Mutating a minibinder against an Actinocrinis RelE/ParE family toxin

The target, a type II toxin-antitoxin system RelE/ParE family toxin from Actinocrinis: MTDDAAVLYELSWEPEAIEQLASLAKSYPEAAAGVVPAVHRLAAEPRPVDSTPLGGSGTYRRLQTGYIRVIYAISETTHTVRVVLVGRADQPR

The starting binder, 89 residues long: SARKELKKMFDELEELIEEIRNPKMKRVYRSELRNFKRIMEAIFRKILGGDDDDDDDDDAIDDLFDNFKKSLQAMMRLVKKRLEKQRSQ

Modelled complex:
Amino acid sequence: MTDDAAVLYELSWEPEAIEQLASLAKSYPEAAAGVVPAVHRLAAEPRPVDSTPLGGSGTYRRLQTGYIRVIYAISETTHTVRVVLVGRADQPR
Amino acid sequence: SARKELKKMFDELEELIEEIRNPKMKRVYRSELRNFKRIMEAIFRKILGGDDDDDDDDDAIDDLFDNFKKSLQAMMRLVKKRLEKQRSQ
């Protein structure tokens, strides 16, 4: 979260995404712990330079910390970010 | 214990968030604290499940606690800054 002037997005996590992150945490503890603050920062900046668009709709984006990738959806209508999938990537970042 | 320390930090942060006057900002911080609680509980449940788990010297668990603590401290710092600004107005 930044100052009062920024548009704030409310973040939510699909229950399945939480379980996916938890399943990876023992194997990738530093990456798992890093995902939480990376996602938290999306509240003030939902399209940071280190995320990339996924697909052609403009809705979905991808973040990665170490071997853990995160797919999330942005709604400009509701000012929300929803974490929908967490998985292991082929290469670390 | 590290688990007890995190619970104390959660409780303190929850109290601070309730002092935020801006309703949208309060809702966003409440949601983030709840998300963080859900994630930590899921991780600890998967790692610490079962009484016979011998992961007590697992560096992974220590790293997770350290990084979660840092994340909570960062959030607490942001909330305190917001409250300081709120009190000066």

The site combines a strand (target Glu10 to Trp13), the loop before it (Asp4, Leu8) and a helical surface running from Ile18 to His40. The binder's second helix lies along the strand and continues over target Ile18 to Lys26, while its third helix covers target Pro29, Ala33 and His40. All structures and outcomes here are computed, and none has been checked by experiment. Each mutant is built on the baseline, the best design so far, and compared with it. Mutations are always in the binder.

Q: What does S31N/I43F/S71Q do to the starting design?

A: It is predicted to be deleterious. In helix 2, Asn31 keeps the hydrogen bond to the target's Leu11 backbone but loses serine's contact with Glu10, while Phe43 adds target Leu21 and Ala32 to isoleucine's Ala22 and Ala25. In helix 3, Gln71 hydrogen-bonds to the target's Ala33 backbone. Binder Lys24, Arg27 and Glu32 also lose contacts around the strand, which may outweigh these gains.

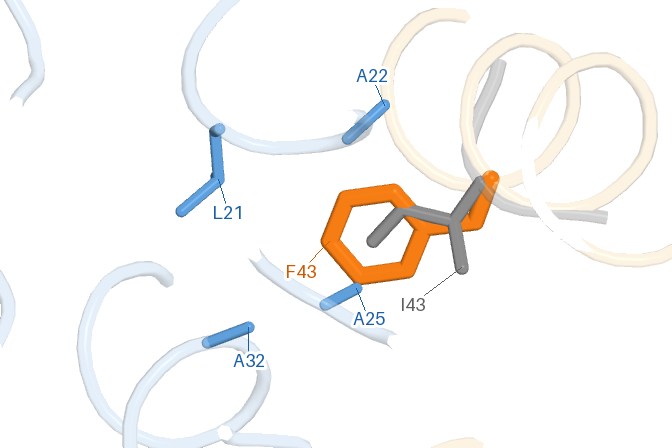
I43F beside target Leu21, Ala22, Ala25 and Ala32, with the old side chain gray, the new one orange and target residues blue. Here and below, any dashes link polar atoms that lie close in one sampled model; only those that persist from model to model count as bonds in the text.

Q: How does M25E/S31N/R82E compare?

A: Predicted affinity falls. Asn31 again gives up target Glu10. Glu25 retains target Leu8 but not Asp4, and the salt bridges from binder positions 82 and 85 to Asp4 disappear. Placing new carboxylates near an aspartate is plausibly unfavorable, though the mutations cannot be judged separately.

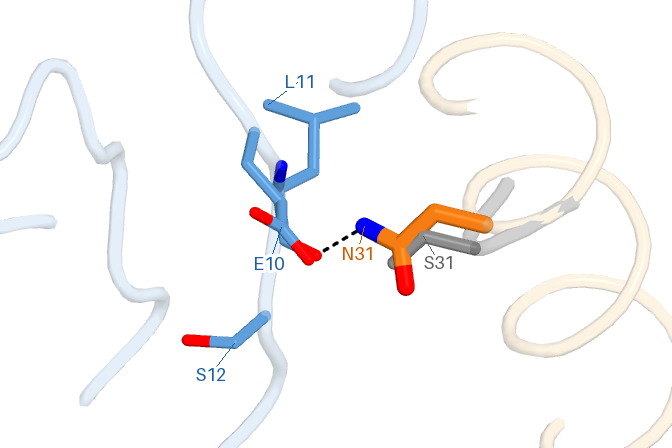
S31N with target Glu10, Leu11 and Ser12.

Q: What follows from R27K/E32L/K46L, all in helix 2?

A: This is a far poorer predicted binder. Lys27 preserves the salt bridge to target Glu10. The leucines keep their nonpolar contacts, but Leu32 cannot hydrogen-bond to target His40, and Leu46 cannot pair with target Glu19. Binder Lys24 also loses its hydrogen bond to the target's Leu8 backbone. Filling the space is apparently no substitute for these polar interactions.

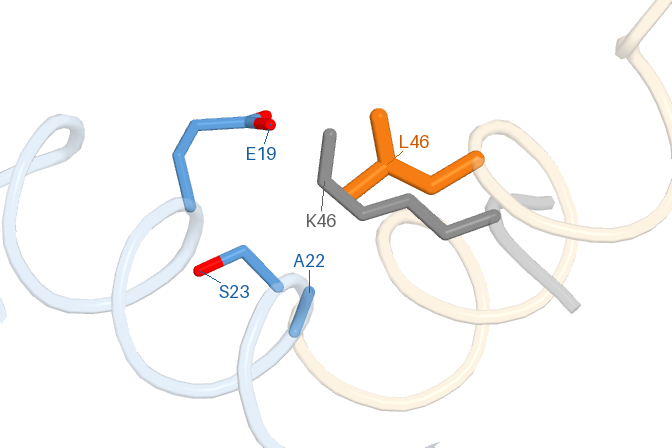
K46L with target Glu19, Ala22 and Ser23.

Q: What is the effect of I39A/A42L/L64K?

A: The predicted effect is strongly negative, and the complex can no longer be modelled reliably. In the baseline, binder Ile39 fills a hydrophobic patch of target Trp13, Ile18, Leu21 and Val36, which alanine would leave largely empty. Leu42 may crowd the target helix that Ala42 only grazes, and Lys64 brings a charge to where leucine meets target Pro29. Any of these could be responsible.

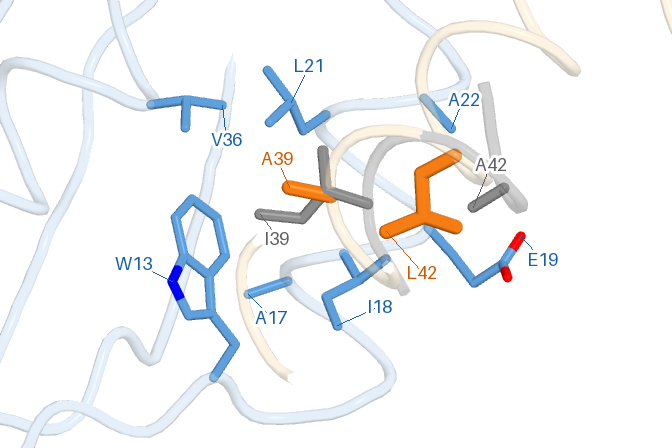
I39A and A42L overlaid on the baseline pose, with target Trp13, Ala17, Ile18, Glu19, Leu21, Ala22 and Val36.

Q: How does V28I/K46A/R82Q fare?

A: Predicted affinity drops. Ile28 touches target Leu8 but loses valine's contact with Glu10. Ala46 stays against the target helix without the salt bridge to Glu19, and Gln82 lets go of target Asp4. The loss of positive charges facing acidic residues is a likely cost.

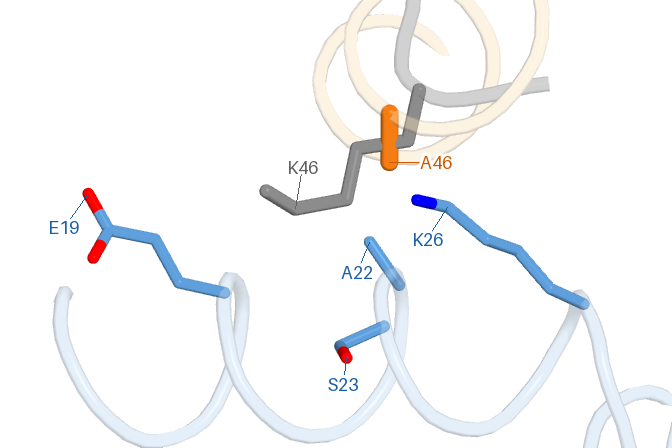
K46A with target Glu19, Ala22, Ser23 and Lys26.

Q: What happens with I43K/A60P/M75Q?

A: The mutant is predicted to be highly deleterious, with no dependable binding arrangement. Binder Ile43 normally rests on target Ala22 and Ala25, which offer nothing to offset a lysine's charge. Proline at 60, opposite target Pro29, may disturb helix 3, and Gln75 is more polar than the methionine lying against target His40. All of these explanations are inferences.

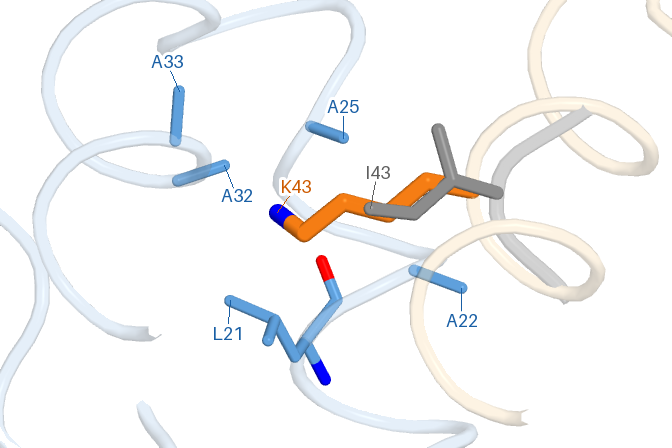
I43K overlaid on the baseline pose, with target Leu21, Ala22, Ala25, Ala32 and Ala33.

Q: Where does L6M/I61E/S71E stand?

A: It is predicted to be neutral. Binder positions 6 and 61 make no lasting contact with the target before or after. Glu71 settles against target Ala33 and Pro37, which serine only brushes. Binder Lys46 gains a hydrogen bond to target Ser23 while Ile39 loses target Val36, so small changes may cancel.

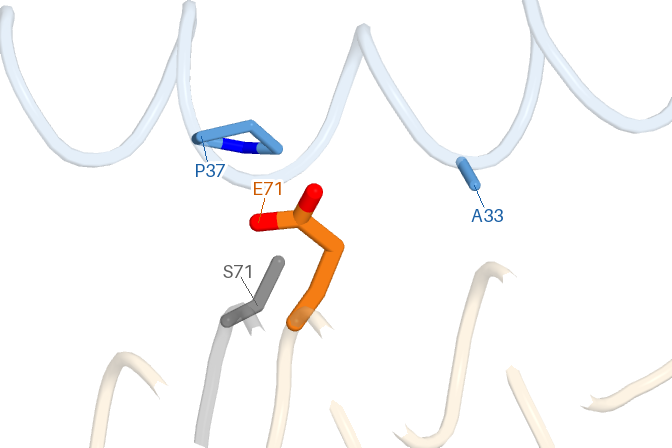
S71E with target Ala33 and Pro37.

Q: What does V28I/K46A/A60T do?

A: It gives a poorer predicted binder. Thr60 touches target Pro29 just as alanine does. Ile28 again misses target Glu10, Ala46 again forfeits the Glu19 salt bridge, and binder Lys24 loses its bond to the target backbone. With Arg82 intact this time, suspicion shifts toward the recurring pair, V28I and K46A.

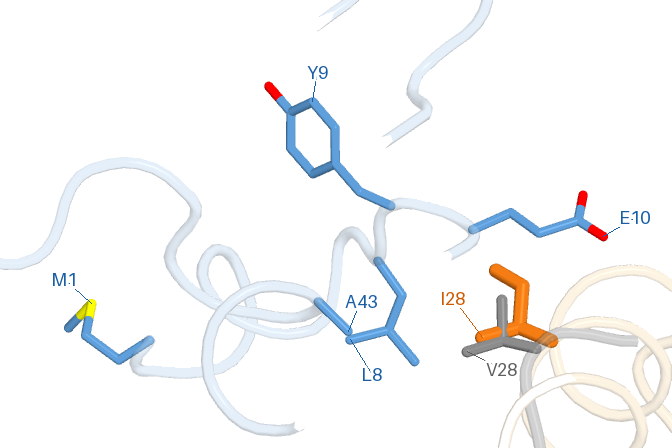
V28I with target Met1, Leu8, Tyr9, Glu10 and Ala43.

Q: What about S71Q alone?

A: The predicted effect is negative. Compared with serine, Gln71 adds a hydrogen bond to the target's Ala33 backbone and fuller contact with Pro37, so the contacts do not explain the result. An extra hydrogen bond is no guarantee of a better design, and this mutation may account for some of the first mutant's decline.

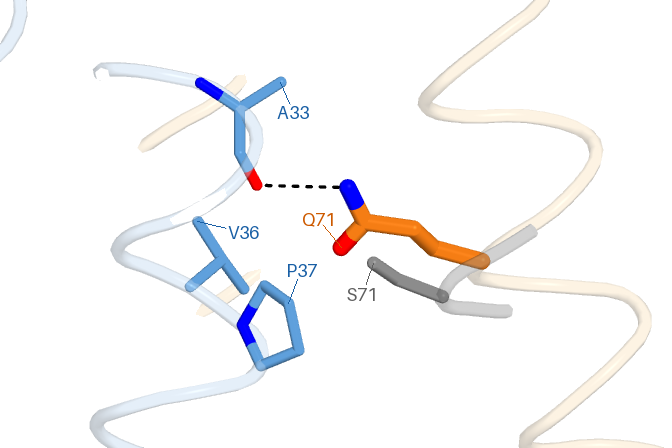
S71Q with target Ala33, Val36 and Pro37.

Q: How does E32A/A42L/L64F turn out?

A: Predicted affinity falls sharply, and the binder's placement becomes uncertain. Ala32 cannot make glutamate's hydrogen bond to target His40, and Phe64 may be too bulky beside target Pro29. A42L has now appeared in two such collapses, but each also changes Leu64, so crowding at position 42 remains a conjecture.

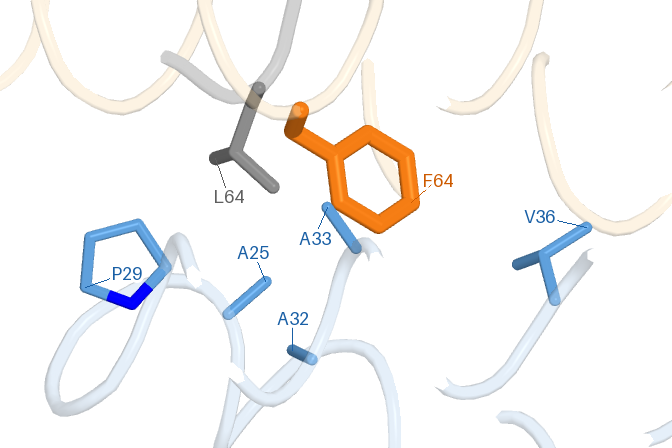
L64F with target Ala25, Pro29, Ala32, Ala33 and Val36.

Q: What is the effect of D63N alone?

A: Predicted affinity is essentially unchanged. In helix 3, Asn63 trades aspartate's contact with target Pro29 for a hydrogen bond to Glu30, a natural partner for an amide. Binder Arg82 and Lys85 lose their salt bridges to target Asp4, which suggests that these links are dispensable or readily offset.

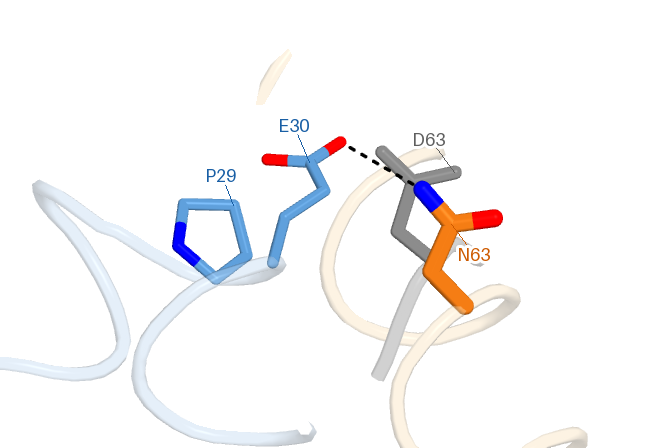
D63N with target Pro29 and Glu30.

Q: How does Y29V/K46H/F68K compare?

A: It is a much poorer predicted binder, for which no trustworthy complex emerges. His46 is shorter than lysine and mostly uncharged, a doubtful partner for target Glu19. Lys68 puts a charge where phenylalanine meets target Ala33. Binder Tyr29 has no persistent target contact, so any effect of valine there is probably indirect.

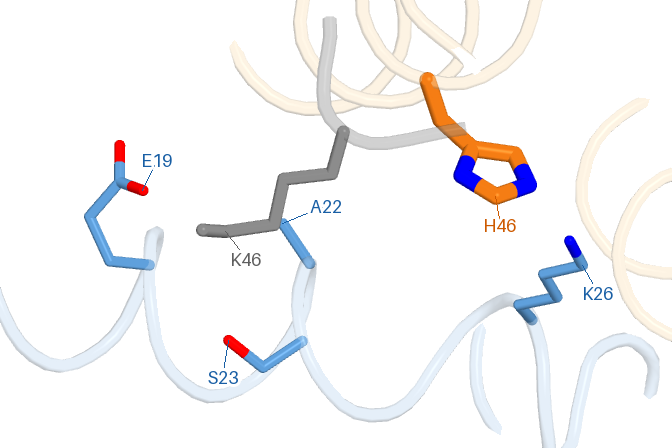
K46H overlaid on the baseline pose, with target Glu19, Ala22, Ser23 and Lys26.

Q: What does S71M do on its own?

A: It is predicted to be deleterious. Met71 reaches target Val36 and Pro37, while binder Asp63 ends up near the like charge of target Glu30. That repulsion may contribute. Size alone is an incomplete explanation, since glutamate at 71 is tolerated alongside other mutations.

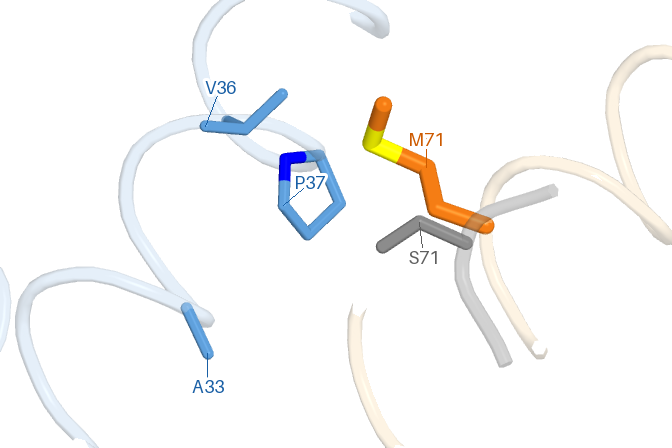
S71M with target Ala33, Val36 and Pro37.

Q: What follows from V28I/D63N/L78E?

A: Predicted affinity rises, and this mutant becomes the baseline. Leu78, in helix 3, only skims target His40, whereas Glu78 lies against it and forms a hydrogen bond. Ile28 holds both target Leu8 and Glu10 this time, and Asn63 only grazes target Pro29. Because D63N alone is neutral, the new bond to His40 is an attractive explanation, but L78E is not tested alone.

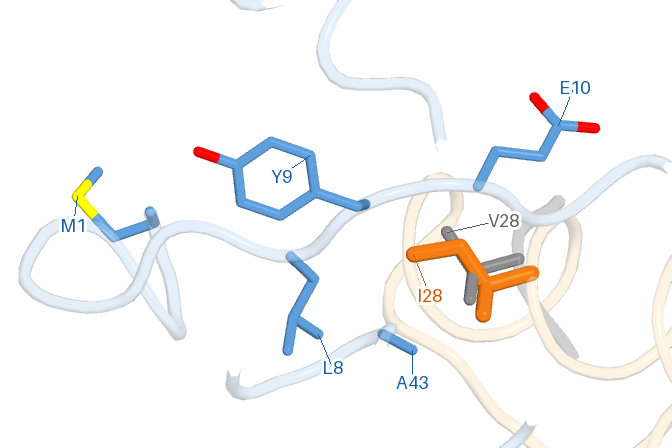
V28I with target Met1, Leu8, Tyr9, Glu10 and Ala43.

Q: How does K24R fare?

A: It is predicted to be beneficial and is carried forward. Arg24, in helix 2, keeps lysine's hydrogen bond to the target's Leu8 backbone, perhaps with better geometry from its guanidinium group. Binder Asp52 gains a salt bridge to target Lys26 and Ile39 regains target Val36, but Ser31 loses its bond to the target's Leu11 backbone. The gain belongs to this mutation, although the mixed contacts leave the mechanism unclear.

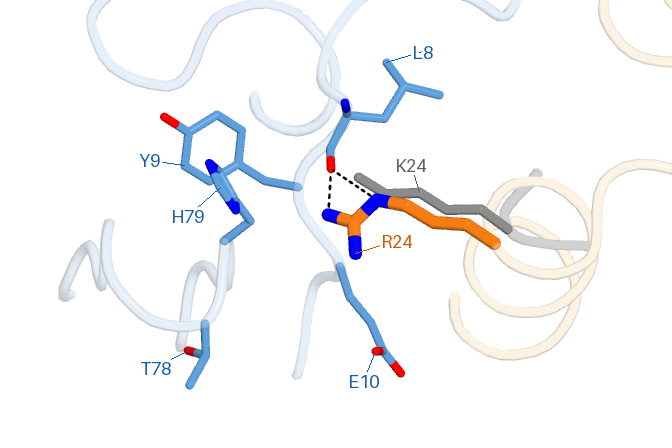
K24R with target Leu8, Tyr9, Glu10, Thr78 and His79.

Q: What happens with R38M/D52L/F68N?

A: The predicted effect is strongly negative. Met38 still touches target Ile18 but cannot donate arginine's hydrogen bond to the Trp13 backbone. Leu52, in a binder loop, abandons the salt bridge to target Lys26. Position 68 makes only marginal target contact either way, though losing its ring could loosen the binder's own core. Binder Glu32 also loses its close fit against target His40.

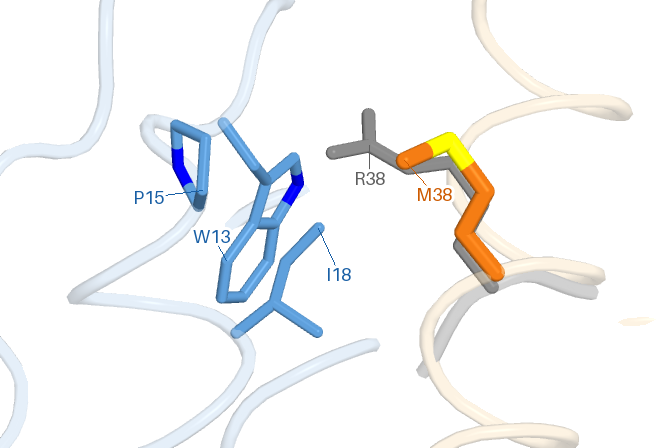
R38M with target Trp13, Pro15 and Ile18.

Q: Where does I28E/I39V/L64M stand?

A: Predicted affinity falls steeply, leaving the bound arrangement unresolved. Binder Ile28 lies across target Leu8, Tyr9 and Glu10, where glutamate would meet both nonpolar surface and a like charge. Val39 would fill less of the patch at target Trp13, and Met64 reshapes the contact with target Pro29 and Ala33. These two changes are conservative, so I28E is a natural suspect, but neither can be cleared.

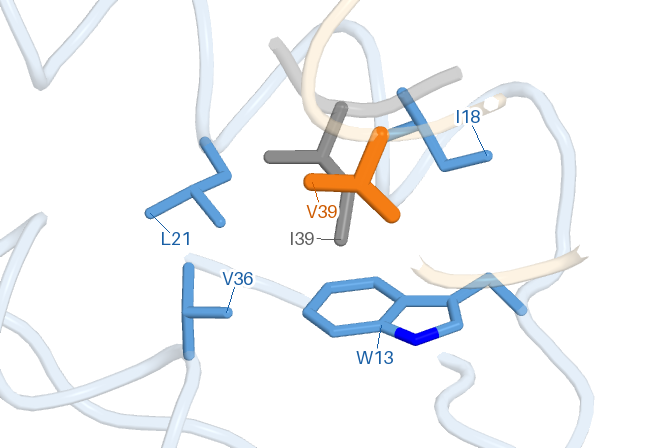
I39V with target Trp13, Ile18, Leu21 and Val36.

Q: What does R24V/E78Y/Q89M do?

A: It is predicted to be severely deleterious. Val24 has no side-chain donor for the target's Leu8 backbone, and Tyr78 fails to engage target His40. The terminal Gln89 only brushes target Asp4, so methionine there probably matters little. The result is consistent with useful hydrogen bonds at 24 and 78, without showing which counts more.

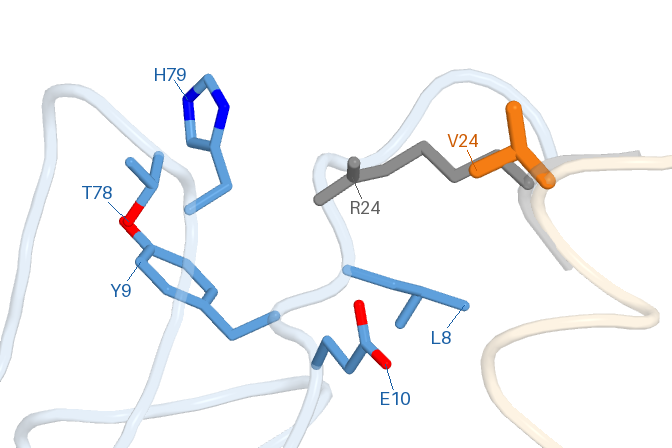
R24V with target Leu8, Tyr9, Glu10, Thr78 and His79.

Q: How does I43F/D54P/K80R turn out?

A: This is a better predicted binder, and it becomes the baseline. Phe43 keeps target Ala22 and Ala25 and extends to Leu21, while binder Ile47 and Leu64 pick up target Ala25 and Ala32. Pro54, in a loop, and Arg80, in helix 3, stay clear of the target, and binder Asp52 loses its salt bridge. Fuller hydrophobic contact may explain the gain, but proline could also help by stiffening the loop. I43F also occurs in the first mutant, a reminder that a combination's outcome says little about each member.

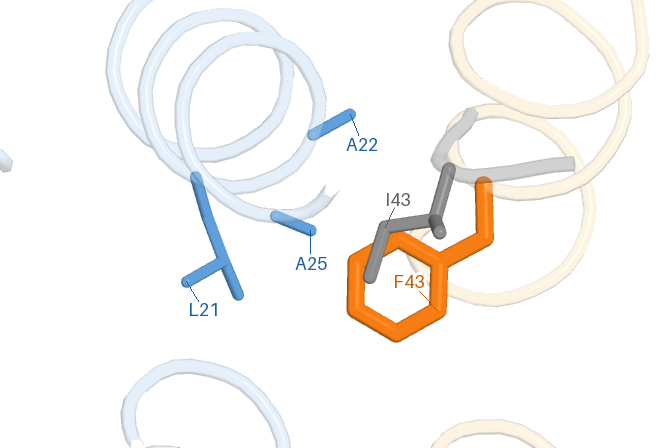
I43F with target Leu21, Ala22 and Ala25.

The best design overall carries K24R/V28I/I43F/D54P/D63N/L78E/K80R and is a far better predicted binder than the start, with a confidently modelled interface.

Its sequence: SARKELKKMFDELEELIEEIRNPRMKRIYRSELRNFKRIMEAFFRKILGGDDDPDDDDDAIDNLFDNFKKSLQAMMREVRKRLEKQRSQ

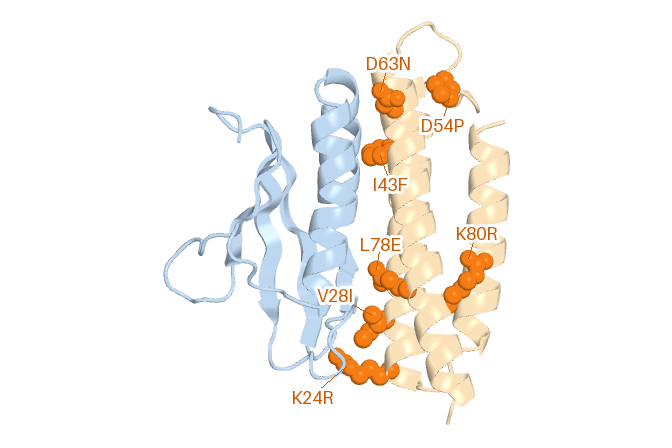
The final complex, with the target pale blue, the binder pale orange and side chains that differ from the start as orange spheres.

The predictions favor a hydrophobic center held by polar contacts on either side, though most of the evidence comes from combined mutations. At the center, they favor binder Ile39 against target Trp13 and Ile18, a large nonpolar residue such as Phe43 over target Leu21, Ala22 and Ala25, and Leu64 against target Pro29, Ala32 and Ala33. Position 42 is best left small and Phe68 retained.

Along the target's strand and the loop before it, the predictions favor Arg24 and Arg38 as donors to the backbone, supported by Asn35, with nonpolar Ile28 over target Leu8 and a positive charge at 27 facing target Glu10. They also favor Lys46 opposite target Glu19, and glutamates at 32 and 78 to hydrogen-bond with target His40. Salt bridges to target Asp4 and Lys26 appear less important.

The changes to avoid, by these predictions, are adding charge at the nonpolar positions 28, 43, 64 and 68, shrinking Ile39, removing the polar groups at 24, 32, 38, 46 and 78, and replacing Ser31 with asparagine or Ser71 with glutamine or methionine.